A tryptophan, set in a β-strand among aliphatic and aromatic side chains, marked the binding site on the target, a SnoaL-like domain-containing protein from an unclassified Mycobacterium. An 89-residue helical minibinder lay across this surface, reaching from the target's N-terminal helix to an aspartate-bearing loop.

Target sequence: MDLDLVMSTLTEDPRYIAWGAPADMSPVGRQAVRSFYEDTIVKGGQWYLELDMDRIVVDDDTIVTEGVLRSLYYGADAASRGFPVDDQDGFYLLTLRMLVVWPFNADGFIRGEETYSAITTPDFLTKIAASEVPQKFRDFVGAR

Starting binder: MEIIEEILDILENDDDVEELIKAIEEFLESAEDSEDLEELLEVRAMLIKKLGKMGDPEAMIYAAEIIRLARNVRKLEKKLEEEEEEEEE

None of these binders was made or assayed, and all structures and binding effects are predictions. Each round introduced substitutions into the template, the best binder so far, and was judged against it.

## Round 1: D56V and I66M

With D56V and I66M, predicted affinity fell. Binder Asp56, in the loop before helix 4, had rested against target Tyr48 near the like-charged Glu113. Valine removed that charge but only grazed Tyr48. In helix 4, Met66 met target Val58 and Ile63 just as isoleucine had. These contacts did not clearly explain the loss, and the template was kept.

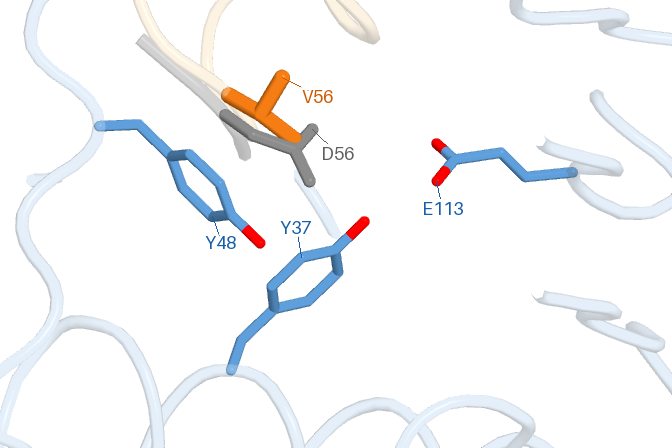
D56V near target Tyr37, Tyr48 and Glu113, with the old side chain in gray, the new one in orange and target residues in blue. Only one of the repeated predictions is pictured each time, with dashes for its possible hydrogen bonds; the description keeps to bonds found in a majority of the models.

## Round 2: V17R and R74Q

V17R and R74Q were predicted to diminish binding sharply and were discarded. In binder helix 2, Val17 had brushed target Leu5, whereas arginine found no stable partner. In helix 4, glutamine replaced the salt bridge from Arg74 to target Asp60 with a hydrogen bond. Losing the charge pair was a plausible cause, although binder Pro57 also lost contact with target Ile41.

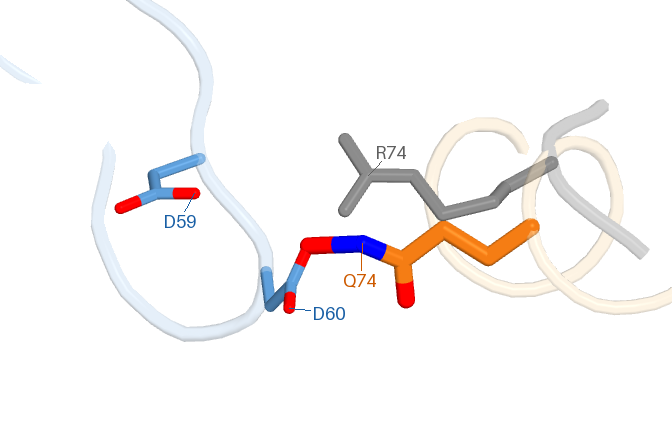
R74Q beside target Asp59 and Asp60.

## Round 3: E58S, M60L and I67V

Three helix 4 substitutions, E58S, M60L and I67V, left predicted affinity about the same. Binder Leu60 occupied methionine's pocket among target Val6, Leu10 and Ile110, and Val67 still reached target Ile63 and Phe104. Ser58 only skimmed target Met1, against which glutamate had rested. Both hydrophobic patches seemed to tolerate conservative changes, but none was adopted.

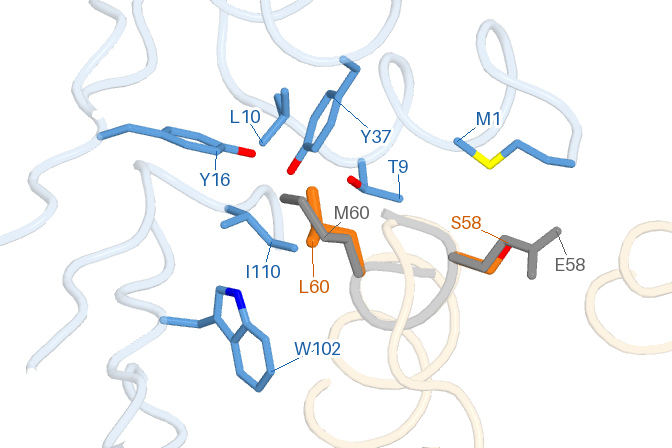
M60L and E58S with target Met1, Leu10, Trp102 and Ile110.

## Round 4: G52M and P57M

The pair G52M and P57M was expected to reduce affinity and was set aside. Gly52, in binder helix 3, had formed a backbone hydrogen bond with target Leu51; methionine instead lay along the target strand from Met53 to Ile56. At the start of helix 4, Met57 kept proline's contacts with target Met1, Val6 and Tyr37 but exchanged Ile41 for Leu3. The added bulk may not have compensated for the lost bond and proline's rigidity.

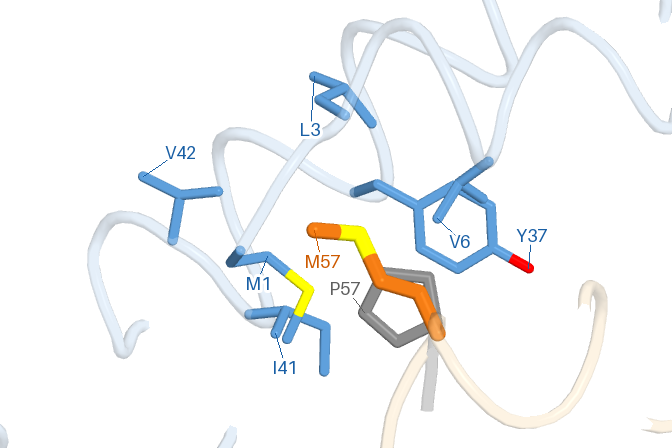
P57M among target Met1, Leu3, Val6, Tyr37 and Ile41.

## Round 5: E2S, G52R and M60L

Predicted affinity rose with E2S, G52R and M60L. Binder Arg52 gave up glycine's bond but hydrogen-bonded to the backbone of target Met53 and Asp54 while leaning on Ile56. Binder Leu60 added target Trp102 to its pocket contacts, and binder Leu51 gained target Met53 and Ile56. Position 2 made no lasting contact in either form. Better engagement of the strand was a likely contributor, though no substitution was isolated. All three entered the template.

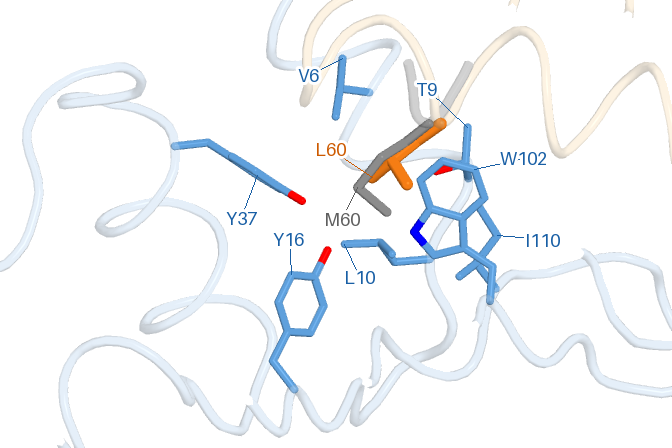
M60L surrounded by target Val6, Leu10, Trp102 and Ile110.

## Round 6: L60Q and R74Q

L60Q with R74Q caused a steep fall in predicted affinity, so neither was retained. Binder Gln60 hydrogen-bonded to target Thr9, Tyr16, Tyr37 and the Val6 backbone, but lost leucine's contacts with Leu10 and Trp102. A buried amide must shed its water, and the new bonds may not have repaid that cost. Binder Gln74 again gave up the salt bridge to target Asp60.

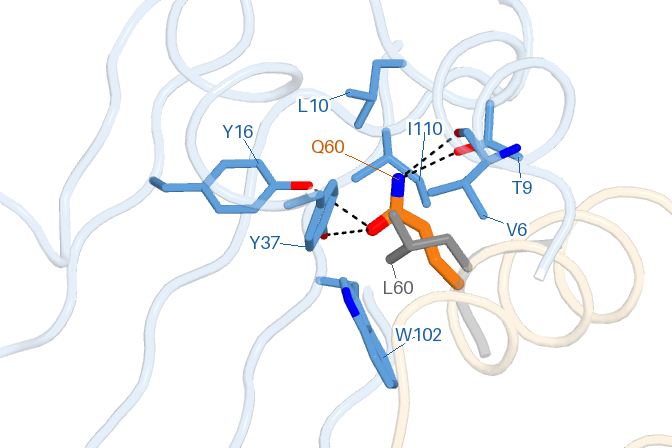
L60Q with target Val6, Thr9, Tyr16 and Tyr37.

## Round 7: R52G, I61V and R71Q

Together, R52G, I61V and R71Q were expected to reduce affinity greatly. Binder Gly52 lost arginine's bonds to the target strand. In helix 4, Arg71 had hydrogen-bonded to the backbone of target Asp60, Asn105 and Ala106, which the shorter glutamine hardly reached. Binder Val61 preserved contact with target Leu5 and Val6 and added Thr9, so the missing arginines seemed the likelier cause. The template stood.

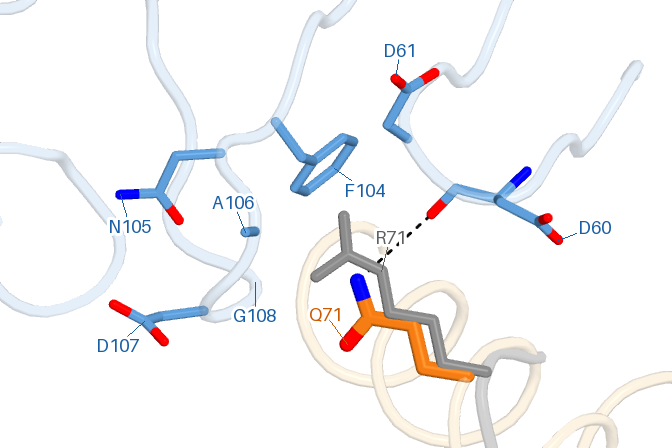
R71Q facing target Asp60, Asn105 and Ala106.

## Round 8: L60E and A64L

A large drop in predicted affinity followed L60E and A64L, and both were rejected. Binder Glu60 hydrogen-bonded to target Tyr37 but kept only Ile110 of leucine's partners and brought a negative charge near Glu113. One helical turn along, Leu64 met target Thr9, as alanine had. The binder shifted, and its Leu51 left target Met53 and Trp102. Buried charge, crowding or both could have displaced it.

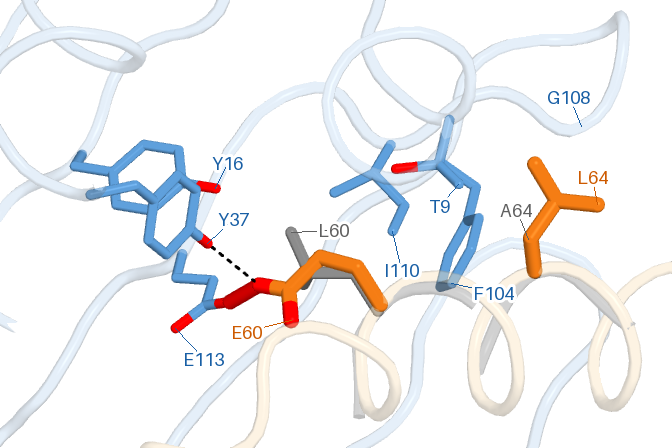
L60E and A64L near target Thr9, Tyr37, Ile110 and Glu113.

## Round 9: M54A and A70H

M54A and A70H were predicted to boost binding. In binder helix 4, Ala70 had scarcely reached target Val58, whereas histidine lay against it and hydrogen-bonded to Asp60. An imidazole ring suits such a boundary, offering both a flat face and polar nitrogens. Ala54, in the binder loop, gave up only a marginal contact with target Met53. Histidine was the more apparent source of the gain, but the two were not separated, and both joined the template.

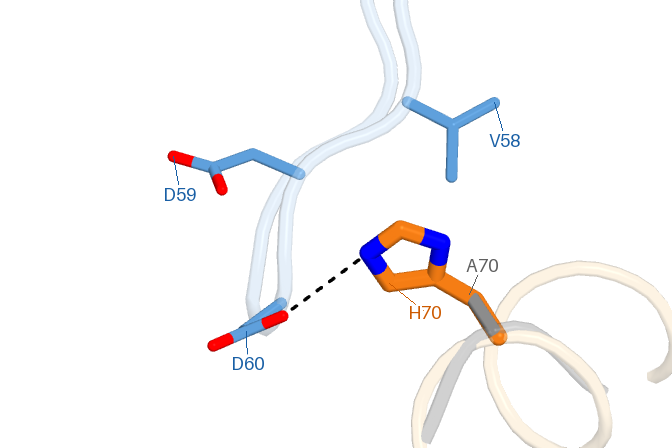
A70H beside target Val58, Asp59 and Asp60.

## Round 10: I67L and R71Q

Predicted affinity fell with I67L and R71Q, leaving the template unchanged. Binder Leu67 retained target Ile63 and Phe104 while trading Asp60 for Asp61. Binder Gln71 bonded to the backbone of target Asp60 but not to Asn105 or Ala106. Arginine's long side chain and multiple hydrogen-bond donors were probably better suited to spanning these two loops.

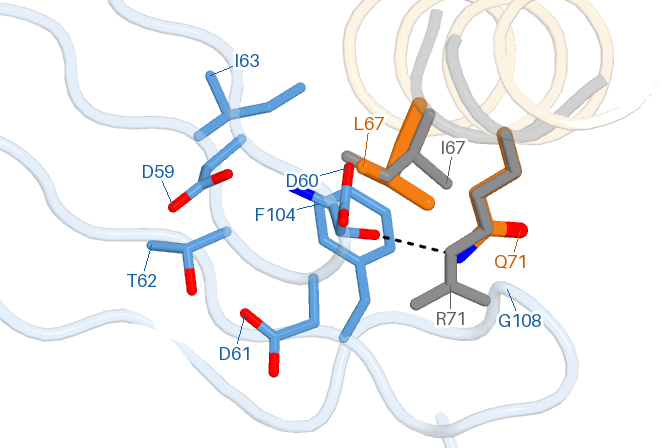
I67L and R71Q with target Asp60, Asp61, Ile63 and Phe104.

## Round 11: D56S and E81R

D56S and E81R made little difference to predicted affinity and were not kept. Binder Ser56 removed the negative charge near target Glu113 and only grazed Tyr37. Position 81, far along helix 4, had no steady partner with either charge. The apparent repulsion at position 56 may therefore have cost little.

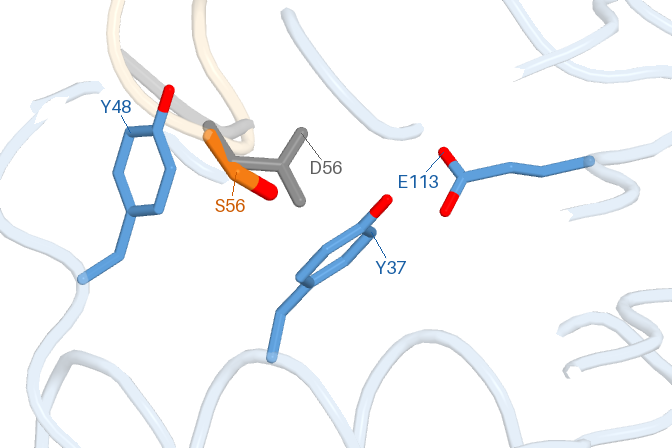
D56S near target Tyr37, Tyr48 and Glu113.

## Round 12: I10F and D56S

Combining I10F with D56S likewise left modelled binding essentially unchanged. Position 10, in binder helix 1, did not engage the target as isoleucine or phenylalanine, so the ring added nothing to the interface. Binder Ser56 again replaced the charge with a faint contact to target Tyr37. The template remained in place.

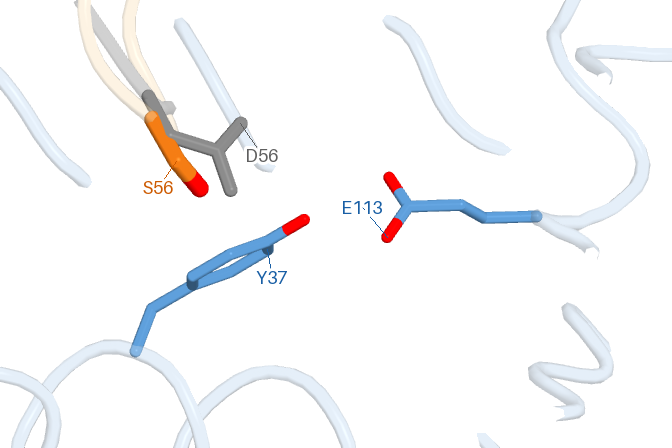
D56S with target Tyr37 and Glu113.

## Round 13: E18I and R71Q

E18I and R71Q were predicted to diminish binding and were dropped. Glu18, in binder helix 2, had rested on target Leu5 near the like-charged Asp2; isoleucine had little contact with either. Binder Gln71 once more lost the backbone bonds to target Asn105 and Ala106, and binder Leu60 slipped from target Leu10. The recurring losses with R71Q implicated it, although it was never tried alone.

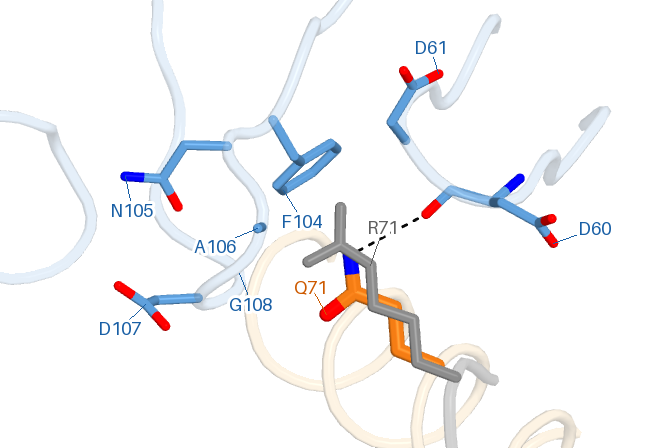
R71Q near target Asp60, Asn105 and Ala106.

## Round 14: R52Y, P57R and E58S

R52Y, P57R and E58S lowered predicted affinity severely, and none was carried forward. Binder Tyr52 covered target Met53 and Ile56 but lacked arginine's backbone bond. Binder Arg57 bonded to the backbone of target Tyr37, yet lost Ile41 and placed a charge among largely nonpolar side chains. Position 58 remained marginal, so the other two changes were the more plausible causes.

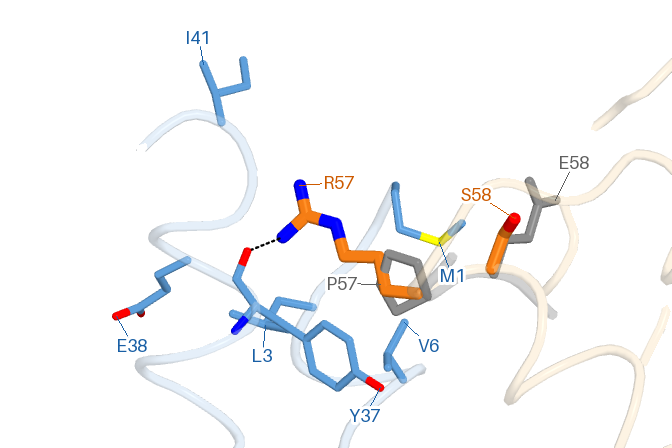
P57R and E58S with target Met1, Val6, Tyr37 and Ile41.

## Round 15: R44K, D56S and E58D

Predicted affinity held roughly steady with R44K, D56S and E58D, as did the template. Position 44, in binder helix 3, had no lasting target contact before or after. Binder Ser56 brushed target Tyr37 and Leu49, and Asp58 settled against target Met1 in place of glutamate's slight contact with Val6. Binder Leu60 lost target Leu10 without evident net cost.

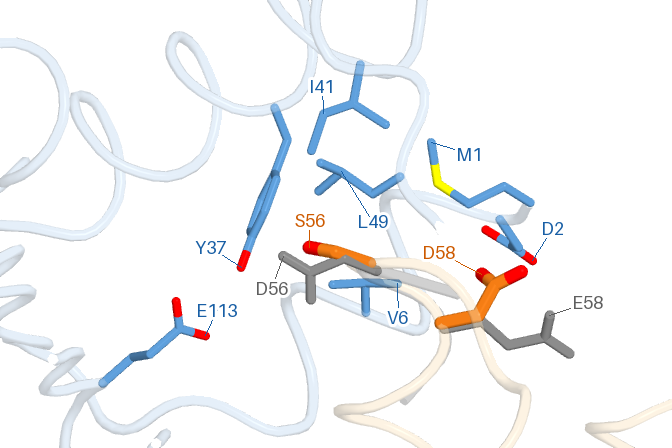
D56S and E58D near target Met1, Tyr37, Leu49 and Glu113.

## Round 16: R52K, L60D and I67K

The combination of R52K, L60D and I67K was expected to reduce affinity drastically and was rejected. Binder Asp60 hydrogen-bonded to target Tyr16 and Tyr37, but abandoned Leu10 and Trp102 and approached the like-charged Glu113. Binder Lys52 lacked arginine's backbone bond and its contact with target Ile56. Binder Lys67 left target Ile63 and bonded to the backbone of target Asp60, while binder Arg71 lost its bonds to that residue and Asn105. Charging two hydrophobic positions probably accounted for much of the damage.

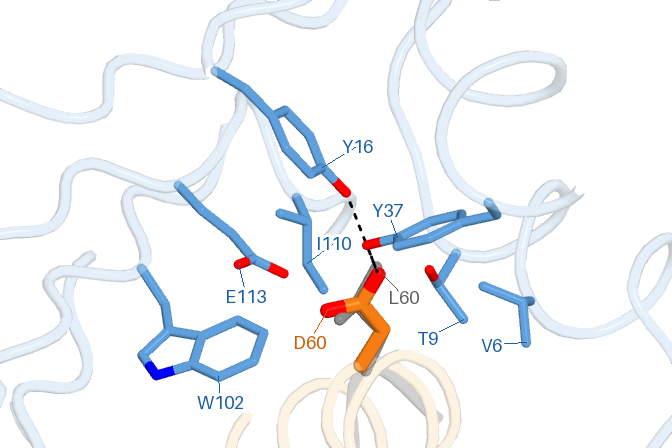
L60D among target Tyr16, Tyr37, Trp102 and Glu113.

## Round 17: E18A and M46A

E18A and M46A had no appreciable effect on predicted affinity and were not adopted. Binder Ala18 removed the charge near target Asp2 but loosened contact with Leu5, effects that may have been small or offsetting. Position 46, in helix 3, had no steady partner either way.

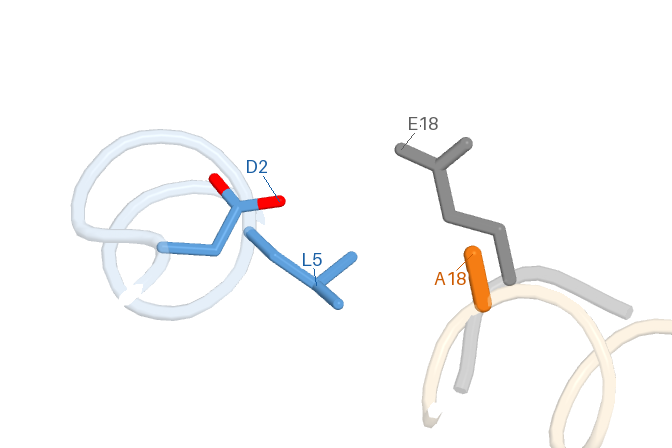
E18A beside target Asp2 and Leu5.

## What the target favored

The best design was the template from round 9. It carried E2S, G52R, M54A, M60L and A70H, had a confidently modelled interface, and was predicted to bind better than the starting binder.

Final binder: MSIIEEILDILENDDDVEELIKAIEEFLESAEDSEDLEELLEVRAMLIKKLRKAGDPEALIYAAEIIRLHRNVRKLEKKLEEEEEEEEE

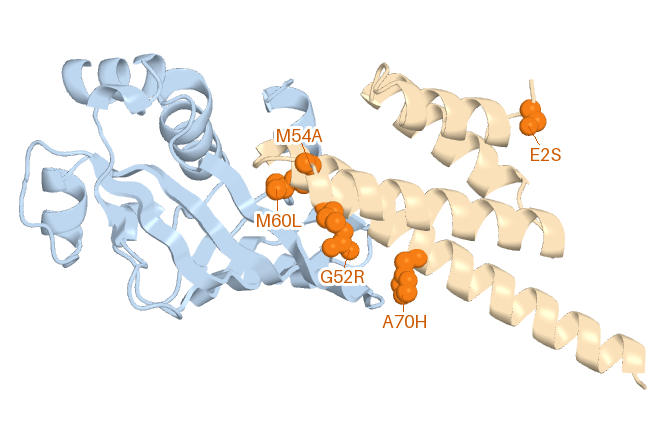
The final complex, with the target in pale blue, the binder in pale orange and side chains that differ from the start as orange spheres.

The predictions favored a hydrophobic center, although substitutions always came in groups and individual roles were inferred. Binder position 60 suited leucine or methionine in the pocket formed by target Val6, Leu10, Trp102 and Ile110. Around it, binder Leu51 and the small Ala59 and Ala63 covered target Trp102, Pro57 fitted against target Tyr37 and Ile41, and Ile61 met the target's N-terminal helix. A branched aliphatic residue at position 67 suited target Ile63 and Phe104.

At the edges, the predictions favored hydrogen-bond donors with reach: binder Arg52 for the backbone of the target strand, Arg71 for the backbone of target Asp60, Asn105 and Ala106, and His70 and Arg74 for target Asp60. They disfavored designs with a polar or acidic residue at position 60, whatever hydrogen bonds it made, and designs that replaced Pro57 or any of those arginines. Removing like charges at binder positions 18 and 56 brought no predicted benefit.